The target is large ribosomal subunit protein uL18 from the Parcubacteria group.

Target sequence: MKESIKNKQTRAGRRQKRVRVKLHGSSSRPRLSVFISNIHMYAQLIDDTAGKTLAHVSDQAVGTRVSHVTVLRAHDLGKKIAELARAKGIQTVVFDRGRYRYHGRVKAFTDGAREGGLTF

Starting antibody Fv, with each chain numbered sequentially: VH: DVQLQESGPSLVKPSQTLSLTCSVTGDSIRGPSWSWIRKFPGNRLEYMGYVGAEGETDYNPSLKSRISITRDTSKNQYYLDLNSVTTEDTATYYCANYLHIYWGQGTLVTVSA VL: DIVLTQSPATLSVTPGNSVSLSCRASQSVGEDLHWYQQKSHESPRLLIKAASERNSGIPSRFSGSGSGTDFTLSINSVETEDFGMYFCQQLYDDVYTFGGGTKLEIK

This is the structural model for those sequences.
């Protein structure tokens, strides 16, 4: 999967590549990365310059466990990663949605992160 | 606590544009996404669409060419424009946040000659 | 669009008794389902979010259950202030849809 992505040359892959060139996280403006499946969602703040993760959170850490990650849970996850960012003095990020469409849980997550004070 | 208040005309003539304002207090609209919902006579609710933090929109396909939702972060307001209305657009219009947890009080708009 | 079918359309109940309201989705919505109460001349009030989570300030006599396509709102020991309309809403699809409502009225 990792960069087996390099073997999937598609229109989405070309956009992903271009976005990655723009999506370089630093300590003051880290990359906000998200992973989504039917039952899991988690997010990270990544300093690509230093090669380290500054904060991370999973959907399992933000509330009552459910069988499916809901839009409400995604929104709560966004608020939580923003809380962790603010605790580290981070307000501005570069959002990396990967190949996901900007709707549903991804949209709810970004709304939550912005409600929590992140700018992107 | 977030509070939303709809404002605008209560009567609009057919073929004209219905224009409403939602004023948001207790939060900034710069970050979150905000939506419009309407309730027809007979208690049918219809989601109309939203405007997001970067000005992005997504509209109910049933309204797609007639609807515009916009925002003004300096006034903490967002707006509904519904073009070419007919009497079938008579409804109570609500503003709400994206996940529909917070609702305005609603404003009845009648479309009548 | 995902169609939500609520039943019954009207439910008559004596205060103090318990009731269940049904919402069925035309396809799975997981747990992305809200329940609202709406009284005459008021805006919708969120009761249950994500199928089973009571919203802040909602009395414990309200509970939600279900997942996928079949959902239930339960009201234990109905009180007179509970009469009104009840709607379900799915937030799974890009076009959020509502059920047709159940009117809860005094018997």
């Amino acid at each position: 999967m990792k960069e087996s992505i390099k073997n999937k040359q598609t229109r989405a892959g070309r956009r992903q590549k271009r976005v990655r060139v723009k999506l370089h996280g630093s300590s003051s403006r880290p990359r906000l990365s998200v992973f989504i499946s039917n039952i899991h969602m988690y997010a990270q703040l990544i300093d690509d310059t230093a090669g380290k993760t500054l904060a991370h959170v999973s959907d399992q850490a933000v509330g009552t466990r459910v069988s499916h990650v809901t839009v409400l849970r995604a929104h709560d996850l966004g608020k939580k990663i923003a809380e962790l960012a603010r605790a580290k003095g981070i307000q501005t990020v570069v959002f990396d949605r990967g190949r996901y469409r900007y709707h549903g849980r991804v949209k709810a997550f970004t709304d939550g992160a912005r409600e929590g004070g992140l700018t992107f | 606590d977030v509070q939303l208040q709809e404002s605008g005309p209560s009567l609009v003539k057919p073929s004209q544009t219905l224009s409403l304002t939602c004023s948001v207090t207790g939060d900034s609209i710069r970050g979150p996404s905000w939506s419009w919902i309407r309730k027809f006579p007979g208690n049918r609710l219809e989601y109309m669409g939203y405007v997001g933090a970067e000005g992005e929109t997504d509209y109910n396909p049933s309204l797609k060419s007639r609807i515009s939702i916009t925002r003004d972060t300096s006034k903490n307001q967002y707006y509904l424009d519904l073009n070419s209305v007919t009497t079938e657009d008579t409804a109570t219009y609500y503003c709400a946040n994206y996940l529909h947890i917070y609702w305005g009080q609603g404003t009845l708009v009648t479309v009548s000659a | 669009d995902i169609v939500l079918t609520q039943s019954p359309a009207t439910l008559s109940v004596t205060p103090g008794n318990s009731v269940s309201l049904s919402c069925r989705a035309s396809q799975s919505v997981g747990e992305d389902l809200h329940w609202y109460q709406q009284k005459s001349h008021e805006s919708p009030r969120l009761l249950i979010k994500a199928a089973s989570e009571r919203n802040s300030g909602i009395p414990s006599r309200f509970s939600g259950s279900g997942s996928g396509t079949d959902f239930t709102l339960s009201i234990n020991s109905v009180e007179t202030e509970d009469f009104g309309m009840y709607f379900c809403q799915q937030l799974y699809d890009d076009v959020y849809t509502f059920g047709g409502g159940t009117k809860l009225e005094i018997k």

All structures and effects described here come from computational prediction, and real binding may differ.

The first variant changes L to K at position 91 of VL, in CDR-L3, where the leucine rests against V71 of the target. Predicted affinity decreases sharply. The lysine variant cannot be placed on the target with confidence, so its contacts are unknown, but a charged side chain is probably a poor partner for the nonpolar valine. The starting design remains the running best.

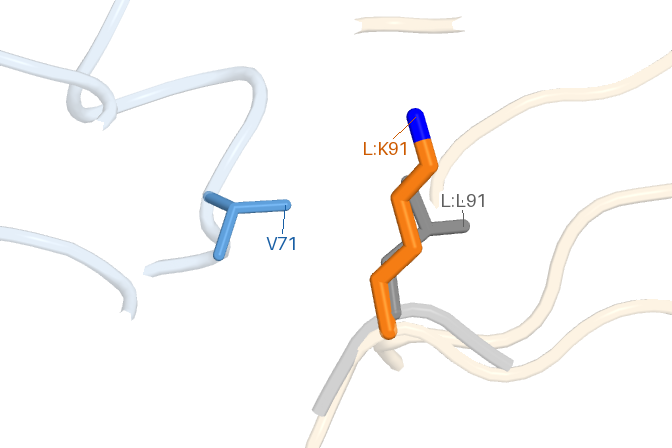
L to K at VL position 91, overlaid on the earlier pose near target V71, with the old side chain gray, the new one orange and the target blue. Each close-up shows one of several predicted models, with close polar atoms joined by dashes; some don't hold up in repeat predictions, and the text doesn't count them.

In CDR-L1, the next substitution is D to I at position 32 of VL. The aspartate lies against target T70 and V71 and hydrogen bonds to the V71 backbone. A large decrease in predicted affinity follows, and again no reliable binding arrangement emerges. Isoleucine's side chain cannot accept a hydrogen bond and carries no charge, and either loss could matter.

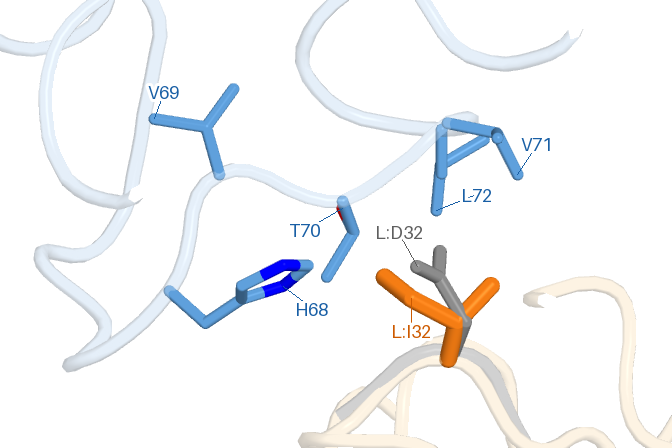
D to I at VL position 32, overlaid on the earlier pose beside target residues H68 to L72.

VH S33, in CDR-H1, hydrogen bonds to target K107 and D111, and also engages D111 through a backbone hydrogen bond. With S to F at position 33, predicted affinity decreases steeply. The pose is too uncertain to interpret, although a bulky ring without a hydroxyl plausibly fits badly between these charged residues.

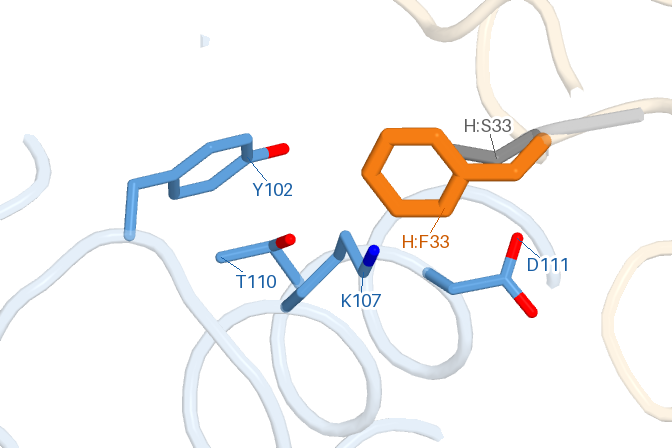
S to F at VH position 33, with target Y102, K107, T110 and D111.

Nearby, G to Q at position 31 of VH adds a side chain where glycine only grazes target D111 and R114. Predicted affinity is essentially unchanged. The glutamine hydrogen bonds to target E115, VH P32 settles against D111 and R114, and VH D27 no longer lies close to the like-charged E115. However, VH S33 loses its bond to K107 and its backbone bond to D111. Gains and losses may cancel, and the substitution is not kept.

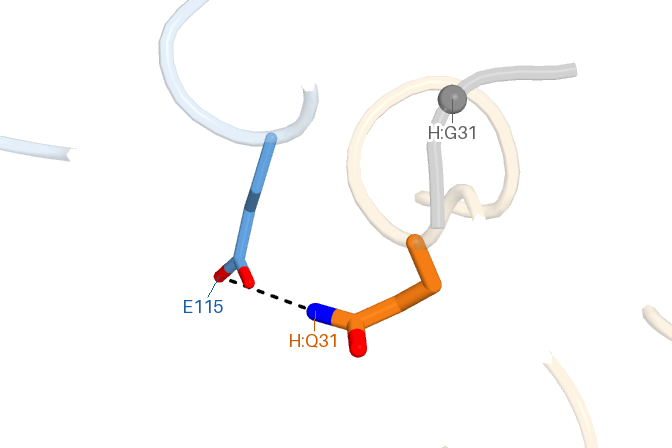
G to Q at VH position 31, with the old binder overlaid on the new pose beside target E115.

In CDR-H2, VH E54 forms a salt bridge with target R114, and the next variant changes E to N at position 54. Predicted affinity increases greatly. The asparagine hydrogen bonds to the backbone of target F120, while VH Y98 gains contact with target D111. A short, neutral amide bound to the main chain may position the loop more precisely than a salt bridge between long, flexible side chains. This variant becomes the running best.

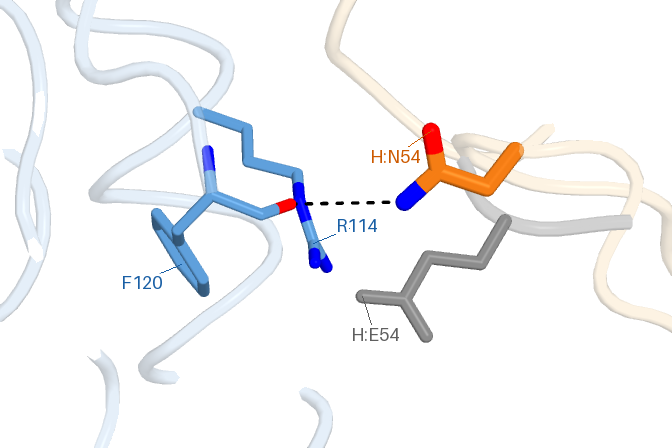
E to N at VH position 54, with target R114 and F120.

On that background, Y to D at position 98 of VH replaces a CDR-H3 ring that lies across target K107, A108 and D111. The result is a large decrease in predicted affinity. The aspartate forms a salt bridge with K107, but the pose shifts. The charge pair probably cannot make up for the ring's broad contact with the helix, and the acidic D111 may also repel the new carboxylate.

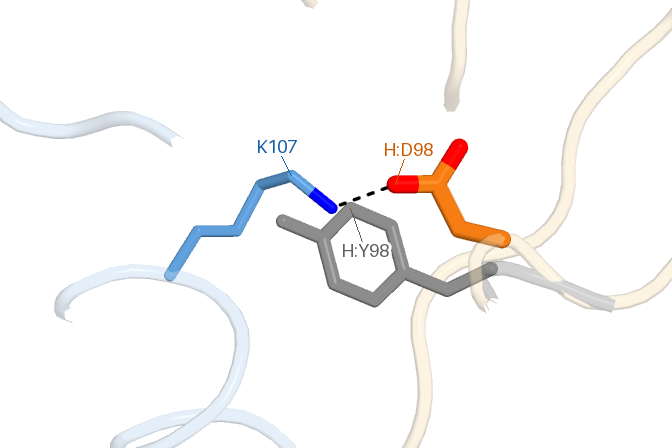
Y to D at VH position 98, with the old binder overlaid on the new pose beside target K107.

The next substitution, Y to R at position 96 of VL, concerns a CDR-L3 residue with no consistent target contact. Predicted affinity increases. The arginine makes no consistent contact either, so the contacts do not explain the gain, though an indirect effect on the loop or on VH and VL pairing is possible. The running best now carries both VH N54 and VL R96.

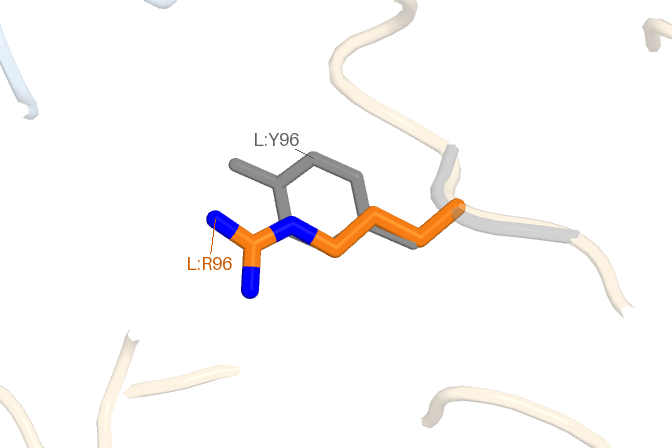
Y to R at VL position 96, with the old binder overlaid on the new pose and no target residue near enough to draw.

In the running best, VL E53 of CDR-L2 only brushes target L72. Changing E to Q at position 53 leaves predicted affinity about where it was. Glutamine makes the same marginal contact, which suggests that the charge matters little in this pose. The glutamate stays.

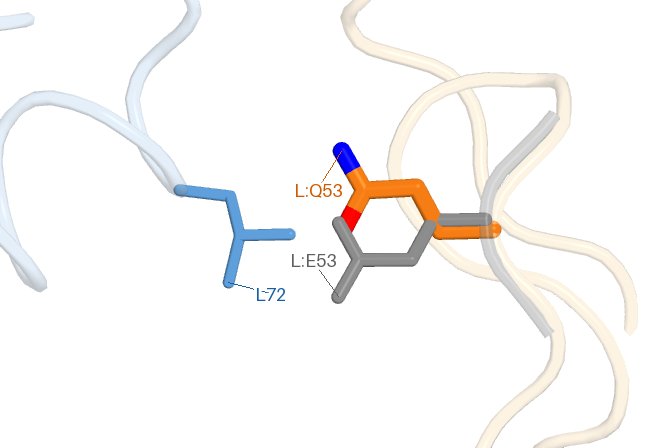
E to Q at VL position 53, with target L72.

Back in CDR-H3, L to I at position 99 of VH alters a side chain that sits against target H75. Predicted affinity decreases. Isoleucine still reaches H75, but the bond from VH N54 to the target F120 backbone disappears. Branching closer to the main chain may change how VH sits on the target, enough to disturb a bond made by another loop.

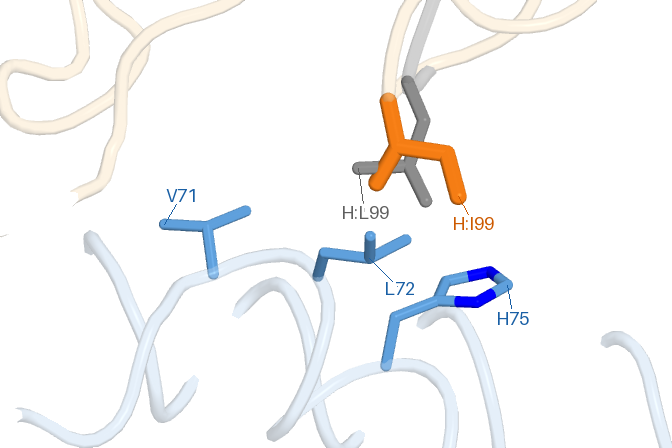
L to I at VH position 99, with target V71, L72 and H75.

VH P32, in CDR-H1, leans on target E115 in the running best. For P to A at position 32, the decrease in predicted affinity is large. Alanine has only a faint contact with target D111. Although VL L91 regains a contact with target V71 that the running best lacks, VH N54 loses its bond to F120 and VH Y98 its contact with D111. The proline ring probably supplies both contact surface and a loop shape on which other interactions depend.

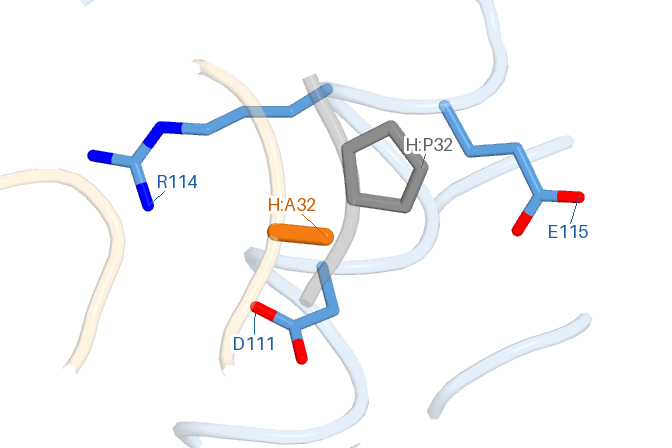
P to A at VH position 32, with target D111, R114 and E115.

The variant with A to D at position 53 of VH places a carboxylate in CDR-H2, where alanine nestles against target R114. Predicted affinity decreases. Despite their opposite charges, the aspartate hardly meets the arginine, and the neighboring VH N54 loses its bond to F120. The site appears to suit a small nonpolar group better than a charge that must be paired or solvated.

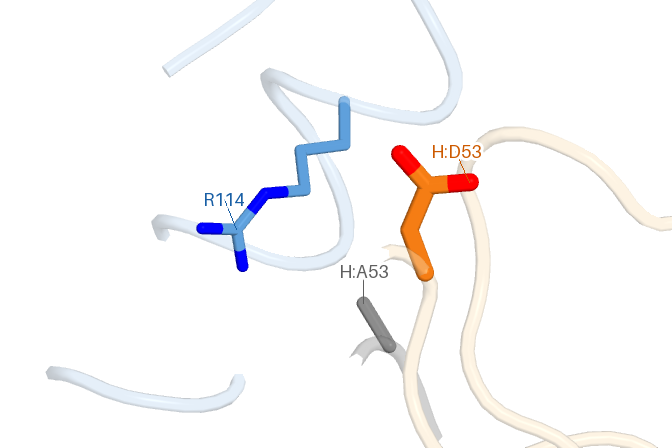
A to D at VH position 53, with target R114.

In CDR-L1, E to T at position 31 of VL replaces a glutamate that hydrogen bonds to target S67. Here predicted affinity decreases. Threonine merely skims target H68 and T70, and VH D27 again comes close to the like-charged target E115. A small shift in pose could contribute, but this variant alone cannot show whether the lost bond is responsible.

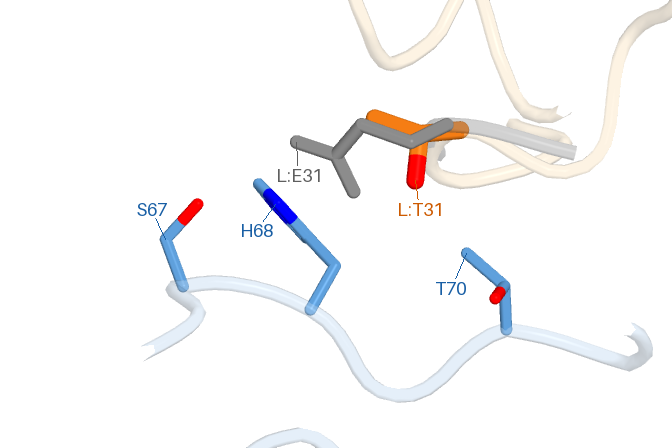
E to T at VL position 31, with target S67, H68 and T70.

Returning to the serine that bonds to target K107 and D111, the next variant has S to Y at position 33 of VH. Predicted affinity decreases relative to the running best. The tyrosine lies against K107 and D111, hydrogen bonds to target T110 and R114, and keeps the backbone bond to D111. VH Y50 gains a hydrogen bond and VH D58 a salt bridge to K107, and VH L99 reaches target V71. Yet VH E56 loses its salt bridge to K107, and VH N54 its bond to F120. Together with the phenylalanine result, this suggests that a large ring disrupts an arrangement that suits serine, even when it brings new contacts.

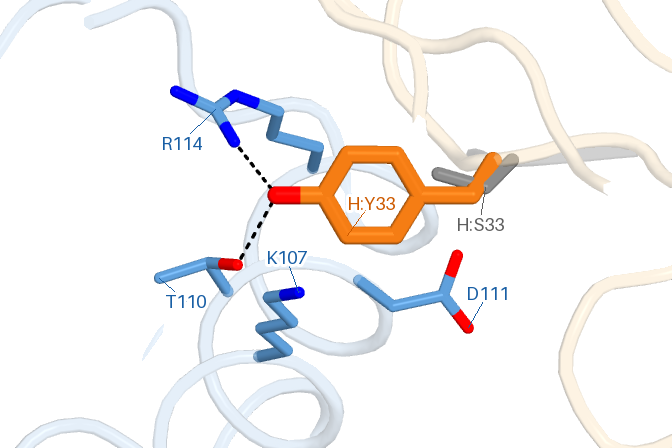
S to Y at VH position 33, with target K107, T110, D111 and R114.

With D to N at position 32 of VL, an amide of similar size replaces the carboxylate that contacts target T70 and V71 and bonds to the V71 backbone. Predicted affinity decreases sharply. Asparagine keeps that bond and the T70 contact but no longer lies snugly against V71. VH L99 picks up V71, while VH N54 loses its bond to F120. Since isoleucine also fares badly here, the negative charge seems important. V71 lies at the start of a helix, where exposed backbone NH groups generally favor a carboxylate.

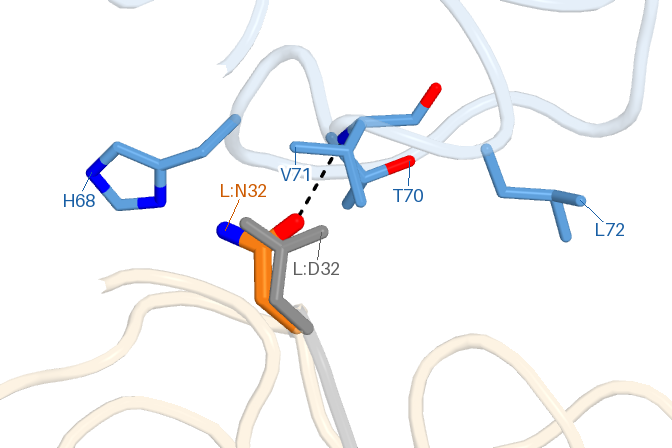
D to N at VL position 32, with target H68, T70, V71 and L72.

The proline resting against target E115 is next changed from P to G at position 32 of VH. A decrease in predicted affinity results, though a smaller one than with alanine. Glycine scarcely reaches target D111 and E115. VH L99 and VL L91 both gain contact with target V71, but the backbone bond between VH S33 and D111, the VH N54 bond to F120 and the VH Y98 contact with D111 are lost. Both replacements point to a role for proline's rigid ring, although the contacts do not explain why glycine costs less.

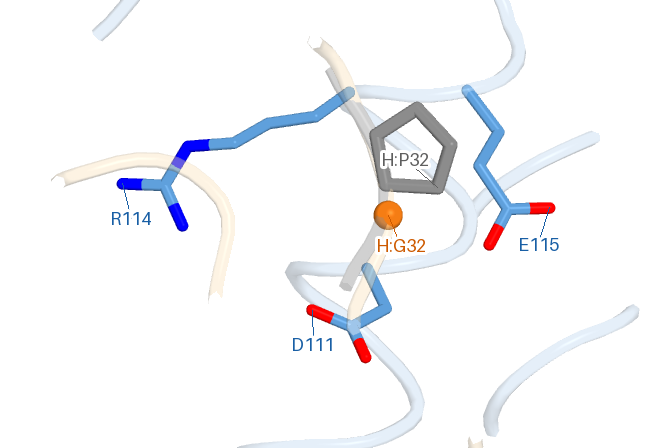
P to G at VH position 32, with target D111, R114 and E115.

E to G at position 31 of VL removes the side chain that bonds to target S67. Predicted affinity holds roughly steady. Glycine makes only glancing contact with target H68 and T70, while VL D94 gains a hydrogen bond to target H103, which may compensate. The S67 bond therefore seems dispensable, and the decrease with threonine may owe more to its branched shape. The substitution is not carried forward.

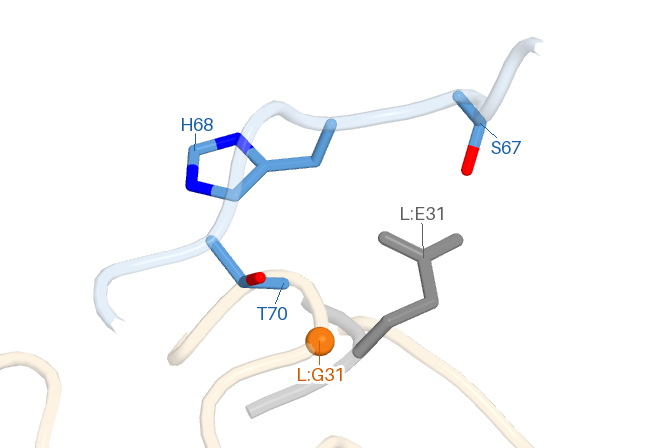
E to G at VL position 31, with target S67, H68 and T70.

The best design overall combines E to N at position 54 of VH with Y to R at position 96 of VL. Its predicted affinity increases greatly over the starting design, and its interface is modelled with confidence.

Final design: VH: DVQLQESGPSLVKPSQTLSLTCSVTGDSIRGPSWSWIRKFPGNRLEYMGYVGANGETDYNPSLKSRISITRDTSKNQYYLDLNSVTTEDTATYYCANYLHIYWGQGTLVTVSA VL: DIVLTQSPATLSVTPGNSVSLSCRASQSVGEDLHWYQQKSHESPRLLIKAASERNSGIPSRFSGSGSGTDFTLSINSVETEDFGMYFCQQLYDDVRTFGGGTKLEIK

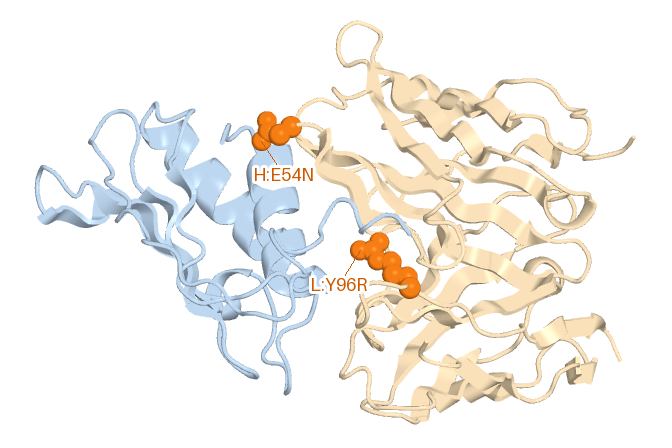
The final complex, with the target pale blue, the binder pale orange and the side chains that differ from the start as orange spheres.

The predictions favor a binder that holds two regions of this target. Along target K107 to E115, they favor a small hydroxyl at VH 33 for K107 and D111, an aromatic ring at VH 98 across the helix, proline at VH 32 and a small nonpolar residue at VH 53 against R114. VH Y50 and E56, which were not varied, also engage K107. Asparagine at VH 54 reaches the target F120 backbone, a bond that vanishes in many variants with lower predicted affinity. Around target T70 to H75, the preference is for a carboxylate at VL 32 and leucine at VH 99, with VL K49 and A50 lying against L72. Arginine at VL 96 is favored without evident contact, while VL 53 tolerates glutamine and VL 31 tolerates glycine but not threonine. The predictions disfavor large rings at VH 33, loss of the VH 32 proline, neutral residues at VL 32, and charged replacements at VL 91, VH 53 or VH 98, even where an opposite charge lies nearby.